Scientist: What surface of the target does this nanobody cover?

Colleague: It lies across the strands of a DUF1653 domain-containing protein from Betaproteobacteria, covering a largely hydrophobic patch with acidic residues around it. The structures and binding effects, however plausible, are computed rather than measured.

Scientist: The target sequence is: MSKLETPTMPKMADADDGLFKPGSKLRHIKTGGFYKVVLLANVEANLEPAYVYESLQSHDFWIRPKAEMEDGRFELVNA

The starting nanobody, numbered sequentially rather than by an antibody scheme, is: QVQLQESGGGLVQPGGSLRLSCAASGFMPNLLGESWVRQAPGEGREWVSYISYDGNYIYYADSVKGRFTIARDNVKNTLYLLMDSLKSDDTAVYYCARLHAHGPGGSVNKVKVVWGQGTQVTVSS

In silico complex, binder last:
Amino acid sequence: MSKLETPTMPKMADADDGLFKPGSKLRHIKTGGFYKVVLLANVEANLEPAYVYESLQSHDFWIRPKAEMEDGRFELVNA
Amino acid sequence: QVQLQESGGGLVQPGGSLRLSCAASGFMPNLLGESWVRQAPGEGREWVSYISYDGNYIYYADSVKGRFTIARDNVKNTLYLLMDSLKSDDTAVYYCARLHAHGPGGSVNKVKVVWGQGTQVTVSS
């Protein structure tokens, strides 16, 4: 029997590794769309850090590279 | 295709413990990770815990840190949520979820979330 979590993993990132925390509500400045940050993950195919986020209108889930997500196209929405 | 089935919910007193299980069957490619998500009556979904497919990213919501533990048994293909020190605010339907990368025309720019059916946790004295 094995666990997914091991004490010898060489790299562990916490939920605060990105500019936007899980649960944060965002507005896309150009489109006006609203989104909620779900989490930060590595994409297996290219080992690139990326945000998983949800459209609050369609409830589709999207993935975007961390650098693009954090380039100023999204603003935090104060609630 | 992958199917998820939760179990282990129930009625428990404050301060009590439960272990939720999420058994997965079938297959879907491009797994990003697995989560527990809860929804209290009249509220939106709250992402409670997450573990990436490779174990490199682990997340707990602030409301459960130090009390809940996510774990996975790769032999049984089963995800667990170990819940200790339960409070009335933990009352909710708990769902497991698998997150997969996919996209139209072979592009990988969307995430498909596969949801379980949910298991009720009620914390009441």

What happens with Asn56Glu and Tyr59Arg in the binder's CDR2?

Colleague: Asn56 grazes the target's Met9, Lys11 and Met12, while Tyr59 rests on its Pro22. The variant is a poorer predicted binder, with no reliable pose. Losing an aromatic ring against proline may cost something, but the two edits cannot be separated.

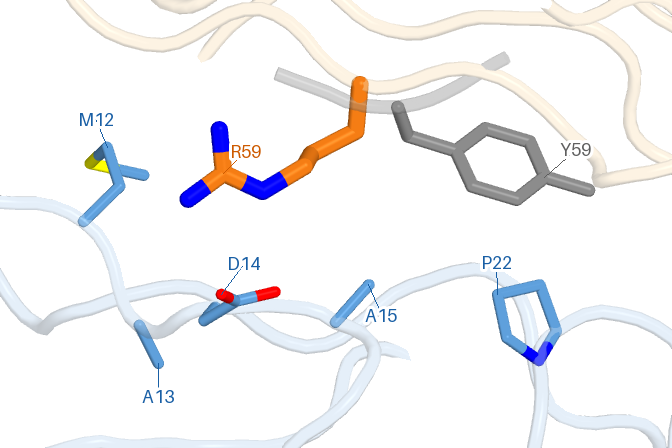
Tyr59Arg, with the old side chain gray, the new one orange, and target residues including Ala15 and Pro22 blue. Each close-up shows one of several predicted models, with close polar atoms joined by dashes; the text goes by what most predictions agree on, which may be fewer bonds.

Scientist: What about Ser35Leu in CDR1 with Tyr57Val in CDR2?

Colleague: Ser35 just reaches the target's Leu39. Tyr57 lies against target Ala13, Ala41 and Asn42, hydrogen bonding to the last. This pair is expected to hurt, and its placement is uncertain. Leucine might crowd the site, or valine might be too short to replace the ring.

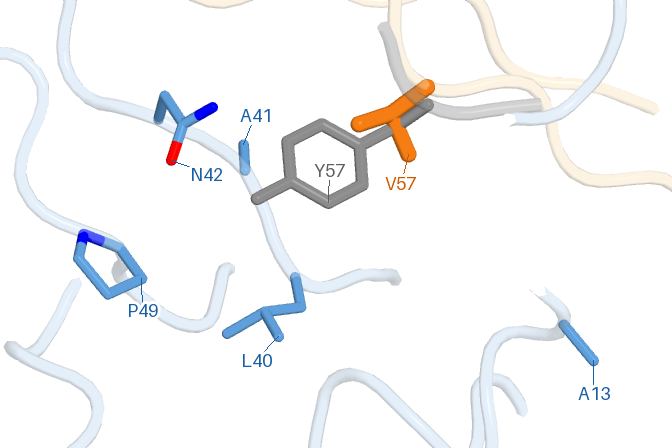
Tyr57Val beside the target's Ala13, Ala41 and Asn42.

Scientist: And Val111His, in CDR3?

Colleague: Val111 nestles among the target's Val52, Phe61, Trp62 and Ile63, and its backbone pairs with that of Phe61. Histidine underperforms in silico, leaving no dependable pose. A larger, polar ring probably fits this hydrophobic spot badly.

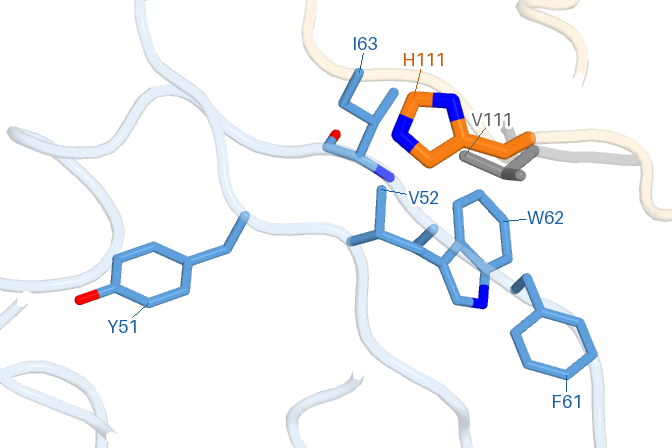
Val111His, overlaid on the parent pose, among target Val52, Phe61, Trp62 and Ile63.

Scientist: How does Tyr57Lys fare?

Colleague: It replaces the ring that contacts target Ala13, Ala41 and Asn42, and predicted binding is about the same. Lysine keeps only the packing against Asn42, which suggests that the ring and its hydrogen bond are dispensable here. The start remains the parent sequence, the best so far, on which each variant is built.

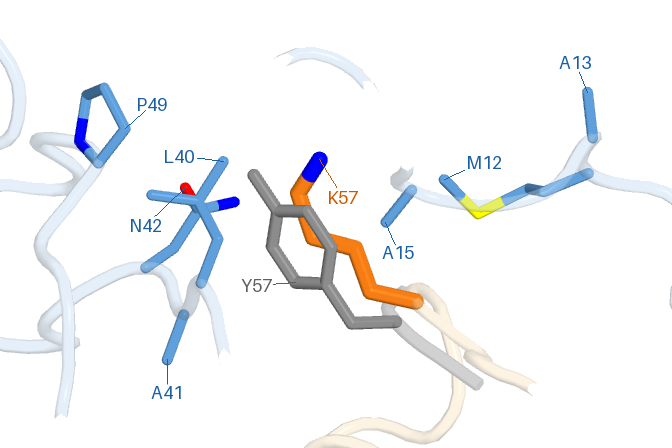
Tyr57Lys with the target's Ala13, Ala41 and Asn42.

Scientist: What does Val111Phe do?

Colleague: This is again the valine enclosed by target Val52, Phe61, Trp62 and Ile63. The edit is predicted to diminish binding, and no clear pose emerges. Since both a hydrophobic ring and a polar one lose, size or shape is the likely constraint.

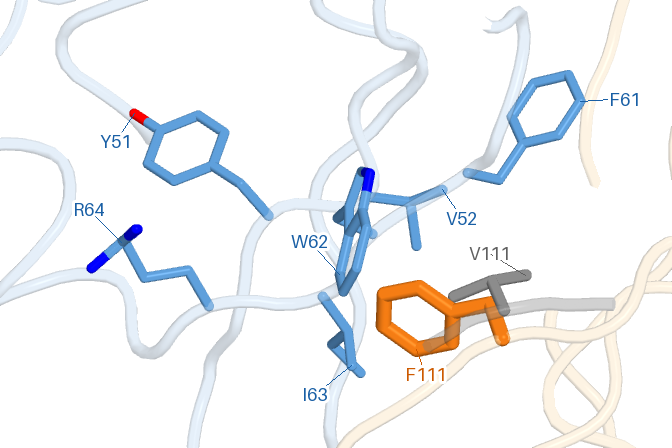
Val111Phe, overlaid on the parent pose, near target Val52, Phe61 and Trp62.

Scientist: And Val108Gln, in the same loop?

Colleague: Val108 only brushes the target's Ile63. Glutamine brings a predicted loss, without a trustworthy pose. So faint a contact does not explain that, though valine may help shape CDR3.

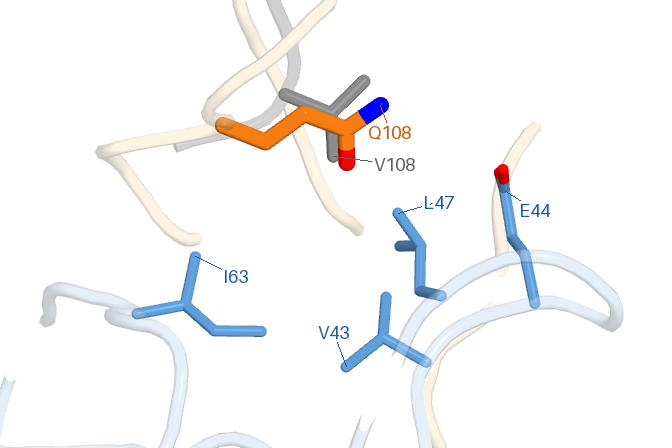
Val108Gln near the target's Val43, Glu44 and Ile63.

Scientist: Suppose Ser35Val comes with Tyr57Phe?

Colleague: The serine skims target Leu39, and the tyrosine meets target Ala13, Ala41 and Asn42. The variant ties with the parent sequence in silico and is set aside. The pose shifts: Val35 still skims Leu39, Phe57 lies on target Leu40, Ala41 and Asn42, and binder Tyr53 loses its packing against target Glu44. One arrangement seems to substitute for the other.

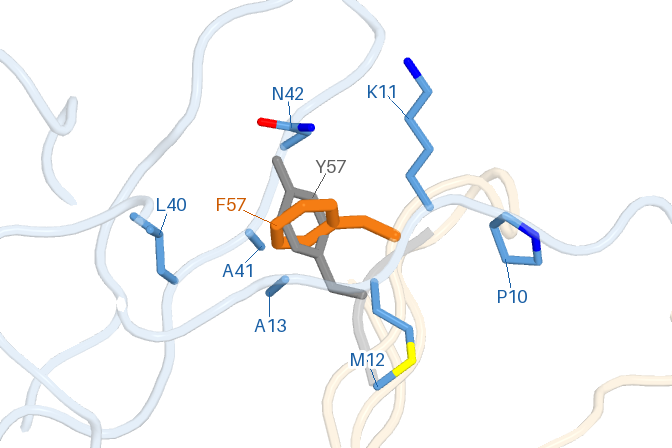
Tyr57Phe alongside target Leu40, Ala41 and Asn42.

Scientist: What about Asn56Ser alone?

Colleague: Asn56 has those light contacts with target Met9, Lys11 and Met12. Serine is predicted to boost binding and enters the parent sequence. It only grazes target Pro10 and Lys11, but neighbouring Tyr57 now packs against the target's Leu40 and hydrogen bonds to its backbone. A smaller residue may let CDR2 settle more closely.

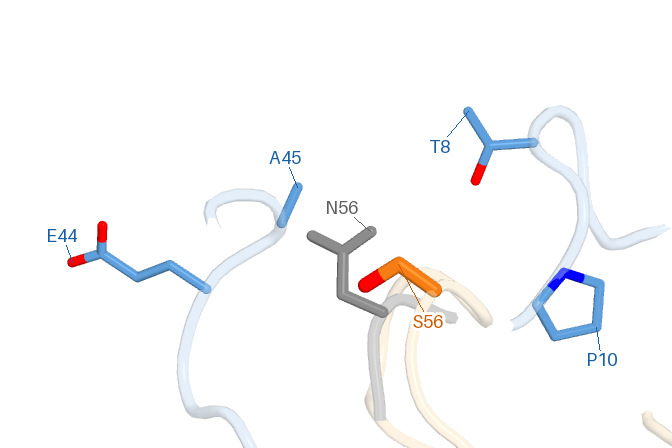
Asn56Ser near target Pro10 and Glu44, with the earlier binder overlaid on the new pose.

Scientist: From there, what do Ser56Trp and Val108Leu do?

Colleague: Ser56 sits lightly by target Pro10 and Lys11, and Val108 now leans on target Trp62. The predicted loss is large, and the binder cannot be placed with confidence. Both edits add bulk, so crowding at either site is plausible.

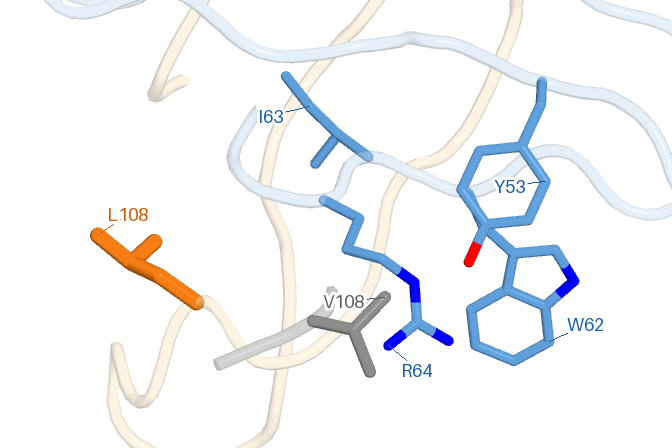
Val108Leu, overlaid on the parent pose, beside target Trp62 and Arg64.

Scientist: And Ser56Gln with Val108Glu?

Colleague: The same contacts are at stake, target Pro10 and Lys11 for the serine and Trp62 for the valine. This is a far poorer predicted binder, again without a settled pose. Glutamine may be too long, or a carboxylate may suit the tryptophan surface poorly.

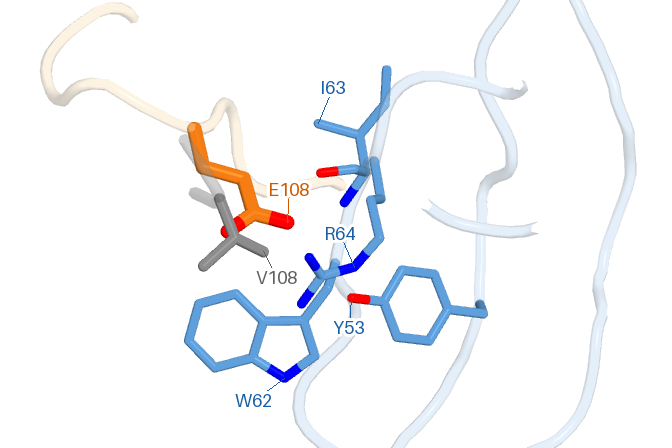
Val108Glu with the target's Trp62, Ile63 and Arg64.

Scientist: What happens with Asp54Arg in CDR2?

Colleague: Asp54 has no consistent contact with the target. Arginine gives a large predicted gain and is carried forward. It lies against the target's Glu44 and hydrogen bonds to it through its own backbone, while binder Ser107 gains contact with target Pro65. Removing a negative charge near Glu44 probably helps the loop approach, and the positive charge may contribute.

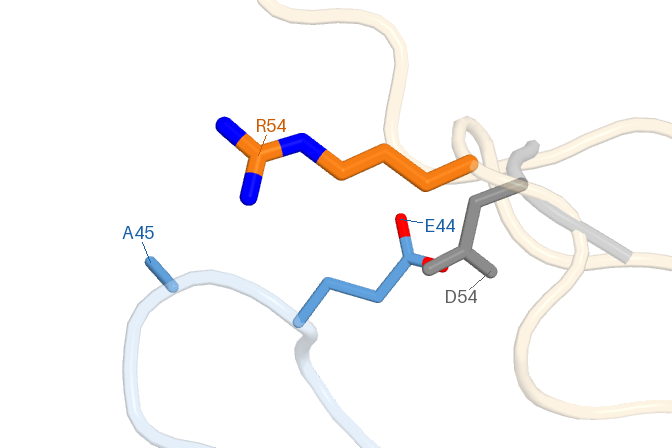
Asp54Arg beside target Glu44 and Ala45.

Scientist: How about Tyr53Leu and Gly55Arg, on either side of it?

Colleague: Both old residues make backbone hydrogen bonds to target Glu44. Predicted binding hardly moves, so neither edit is kept. Leu53 and Arg55 only brush Glu44, while binder Ser56 now packs against it. That packing or the added charge may offset the lost bonds.

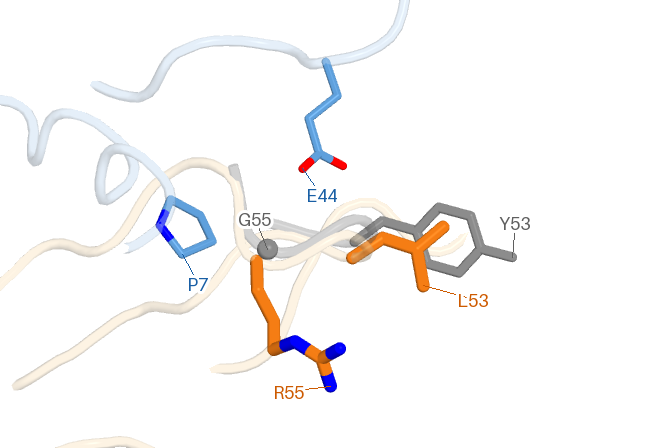
Tyr53Leu and Gly55Arg with target Pro7 and Glu44.

Scientist: And Tyr53Lys together with Ala101Ile in CDR3?

Colleague: Tyr53 has its backbone bond to target Glu44, and Ala101 has no lasting target contact. The pair outperforms the parent sequence in silico, and both edits are kept. Lys53 retains the bond, Ile101 still lacks a steady contact, and binder Ser56 packs against Glu44. Lysine might favor this acidic site, or isoleucine might support CDR3, but neither can be credited alone.

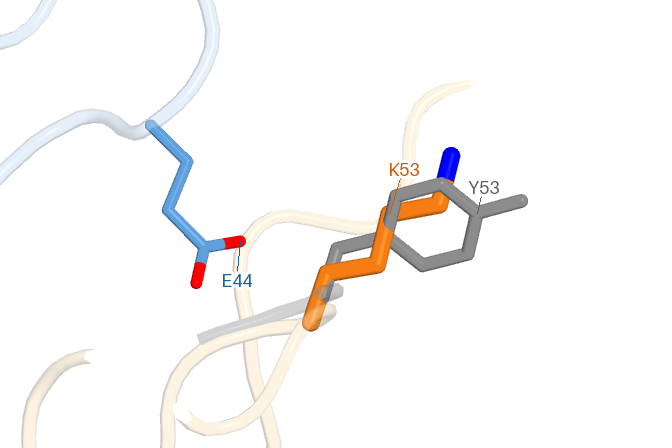
Tyr53Lys next to the target's Glu44.

Scientist: What does Ser107Lys do in CDR3?

Colleague: Ser107 rests on the target's Pro65 and hydrogen bonds to its Glu68. The edit is predicted to be neutral and is left out. Lysine keeps the proline contact but loses the bond, so that bond is probably minor, or general charge attraction compensates.

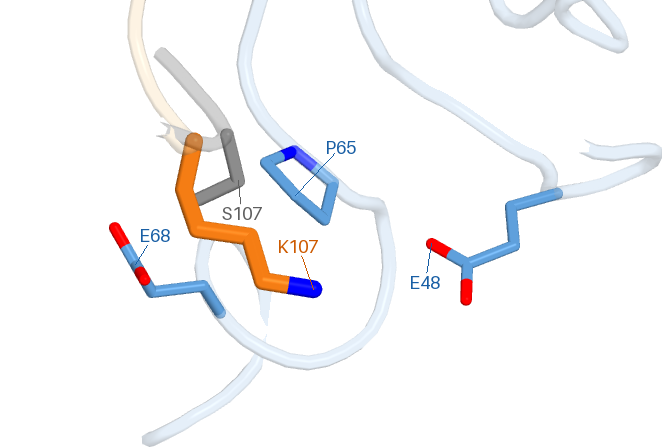
Ser107Lys near target Pro65 and Glu68.

Scientist: Back in CDR2, what about Ser52Asp with Arg54Ser?

Colleague: Both old residues pack against and hydrogen bond to target Glu44, and Arg54 now also forms a salt bridge with it. The variant comes out about level in silico, so the parent sequence stands. Asp52 grazes target Asn42, Ser54 grazes Glu44, and binder Gly55 and Ser56 lose their bonds to Glu44. The contacts do not explain the tie, which hints that the earlier gain owes much to removing Asp54.

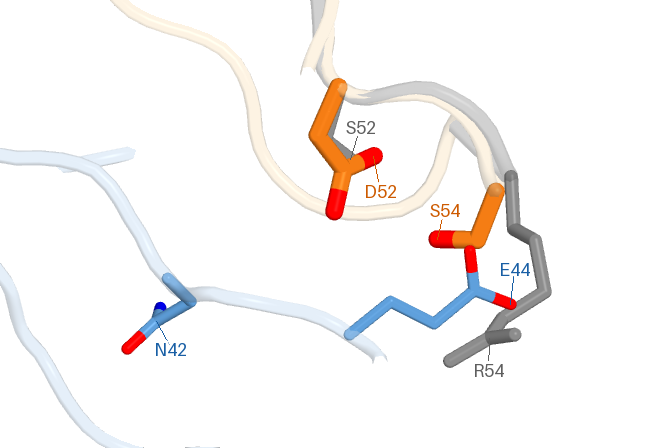
Ser52Asp and Arg54Ser by target Asn42 and Glu44, with the parent overlaid on the new pose.

Scientist: And if Ser52Asp is paired with Ser56Thr?

Colleague: Both serines touch and hydrogen bond to target Glu44. There is little predicted change, and the pair is not adopted. Asp52 makes no stable contact, and Thr56 skims target Pro7 and Lys11. Binder Arg54 and Gly55 lose their backbone bonds to Glu44, but Lys53 gains a salt bridge to it, which may compensate.

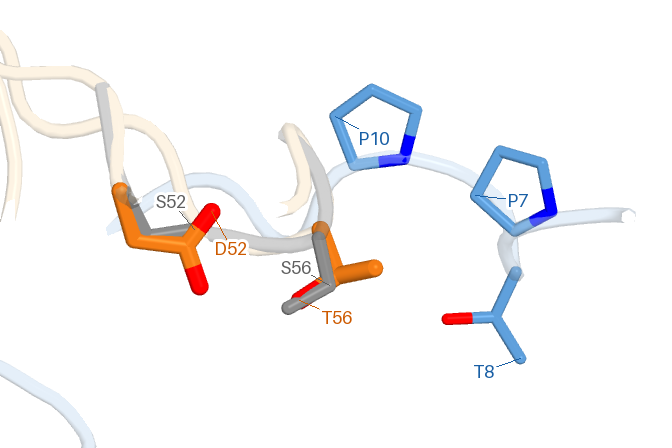
Ser52Asp and Ser56Thr with target Pro7, Thr8 and Pro10, the parent overlaid on the new pose.

Scientist: How do Asn109Gln and Lys110Arg fare in CDR3?

Colleague: Asn109 pairs backbone to backbone with target Ile63. Lys110 lies on target Asp60 and Trp62, forming a salt bridge with the aspartate. Predicted binding holds steady, and the parent sequence stays. Gln109 keeps the backbone bond, which needs no particular side chain, while Arg110 keeps only Trp62. Elsewhere, binder Ile58 and Tyr60 meet target Met12, and Ile58 pairs with the backbone of target Ala13, perhaps balancing the lost bridge.

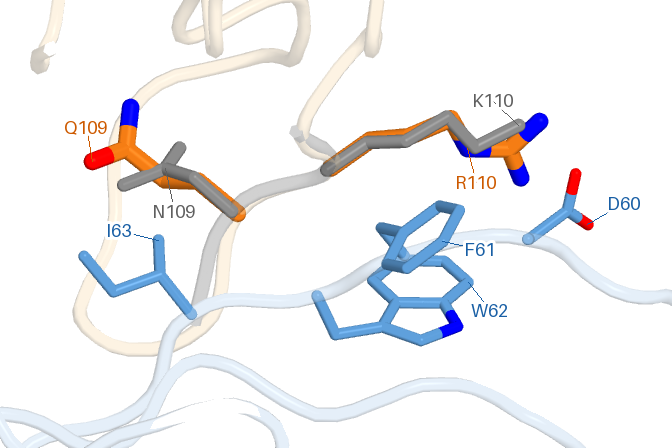
Asn109Gln and Lys110Arg along target Asp60, Phe61, Trp62 and Ile63.

Scientist: What about Tyr50Leu with Ser52His, in CDR2?

Colleague: Tyr50 covers the target's Leu39 and Ala41, and Ser52 bonds to its Glu44. Together the edits are expected to hurt. Leu50 reaches only Leu39, and His52 bonds to the backbone of target Asn42. Binder Lys53 gains a salt bridge to Glu44, but Arg54 and Gly55 lose their backbone bonds to it, and binder Leu32 leaves target Ile63. Reduced hydrophobic packing and a displaced loop could both contribute.

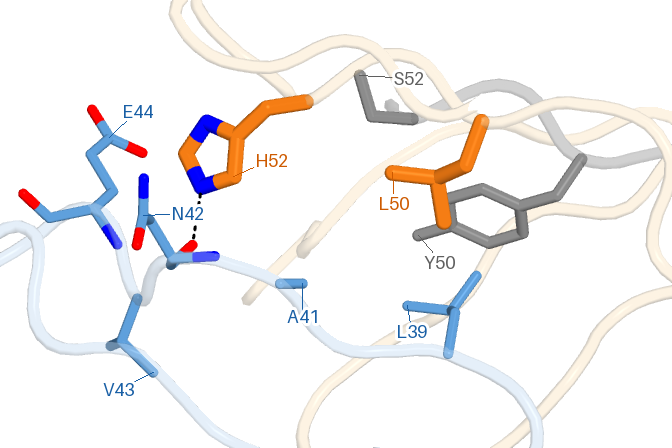
Tyr50Leu and Ser52His with target Leu39, Ala41, Asn42 and Glu44.

Scientist: And Ser52Glu with Val108Tyr?

Colleague: Ser52 bonds to target Glu44, and Val108 now rests against target Arg64. The variant underperforms in silico. Tyr108 contacts target Trp62 and Arg64, but Glu52 puts a negative charge close to Glu44, which loses its bonds to the backbones of binder Arg54, Gly55 and Ser56. Repulsion is plausible, with the shorter aspartate apparently escaping it, though the tyrosine may share the blame.

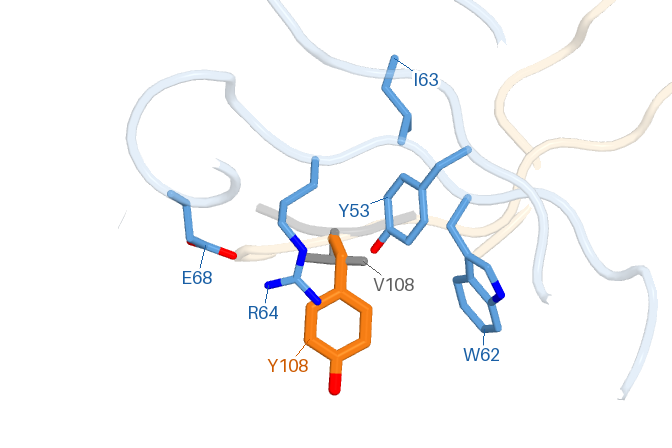
Val108Tyr beside the target's Trp62 and Arg64.

Scientist: Which design is best overall?

Colleague: The one carrying Tyr53Lys, Asp54Arg, Asn56Ser and Ala101Ile. It is a far better predicted binder than the start, with a confidently modelled interface. Its sequence is: QVQLQESGGGLVQPGGSLRLSCAASGFMPNLLGESWVRQAPGEGREWVSYISKRGSYIYYADSVKGRFTIARDNVKNTLYLLMDSLKSDDTAVYYCARLHIHGPGGSVNKVKVVWGQGTQVTVSS

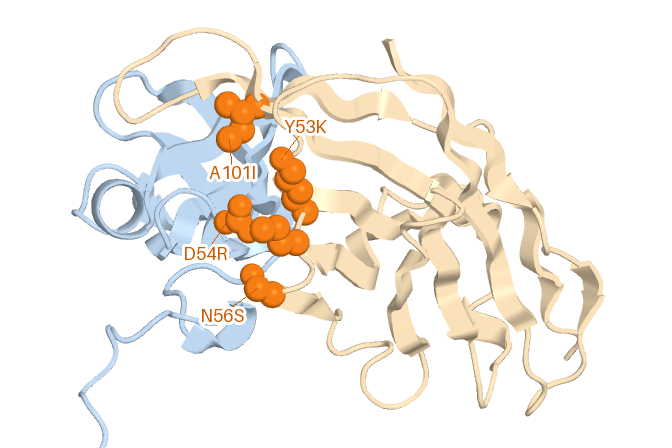
The whole final complex, target pale blue and binder pale orange, with side chains that differ from the start as orange spheres.

Scientist: So what does this target want from a binder?

Colleague: The predictions favor a CDR3 that pairs with the target's strand at Phe61 and Ile63, through the backbones of binder positions 111 and 109. Position 111 prefers compact valine to either ring tried, and 108 prefers valine to glutamine. Binder Leu32, Trp47, Tyr50, Tyr59, Leu99 and Val113 cover the surrounding hydrophobic surface, though none is edited alone.

They also favor a CDR2 that cradles target Glu44 with backbone hydrogen bonds, small residues at 52 and 56, and positive charge at 53 and 54, although individual bonds there appear replaceable. Binder positions 57, 107, 109 and 110 tolerate some change. The predictions argue against aspartate at 54 and rings at 111 and, less certainly because those edits come in pairs, against long or bulky side chains at 52, 56 and 108.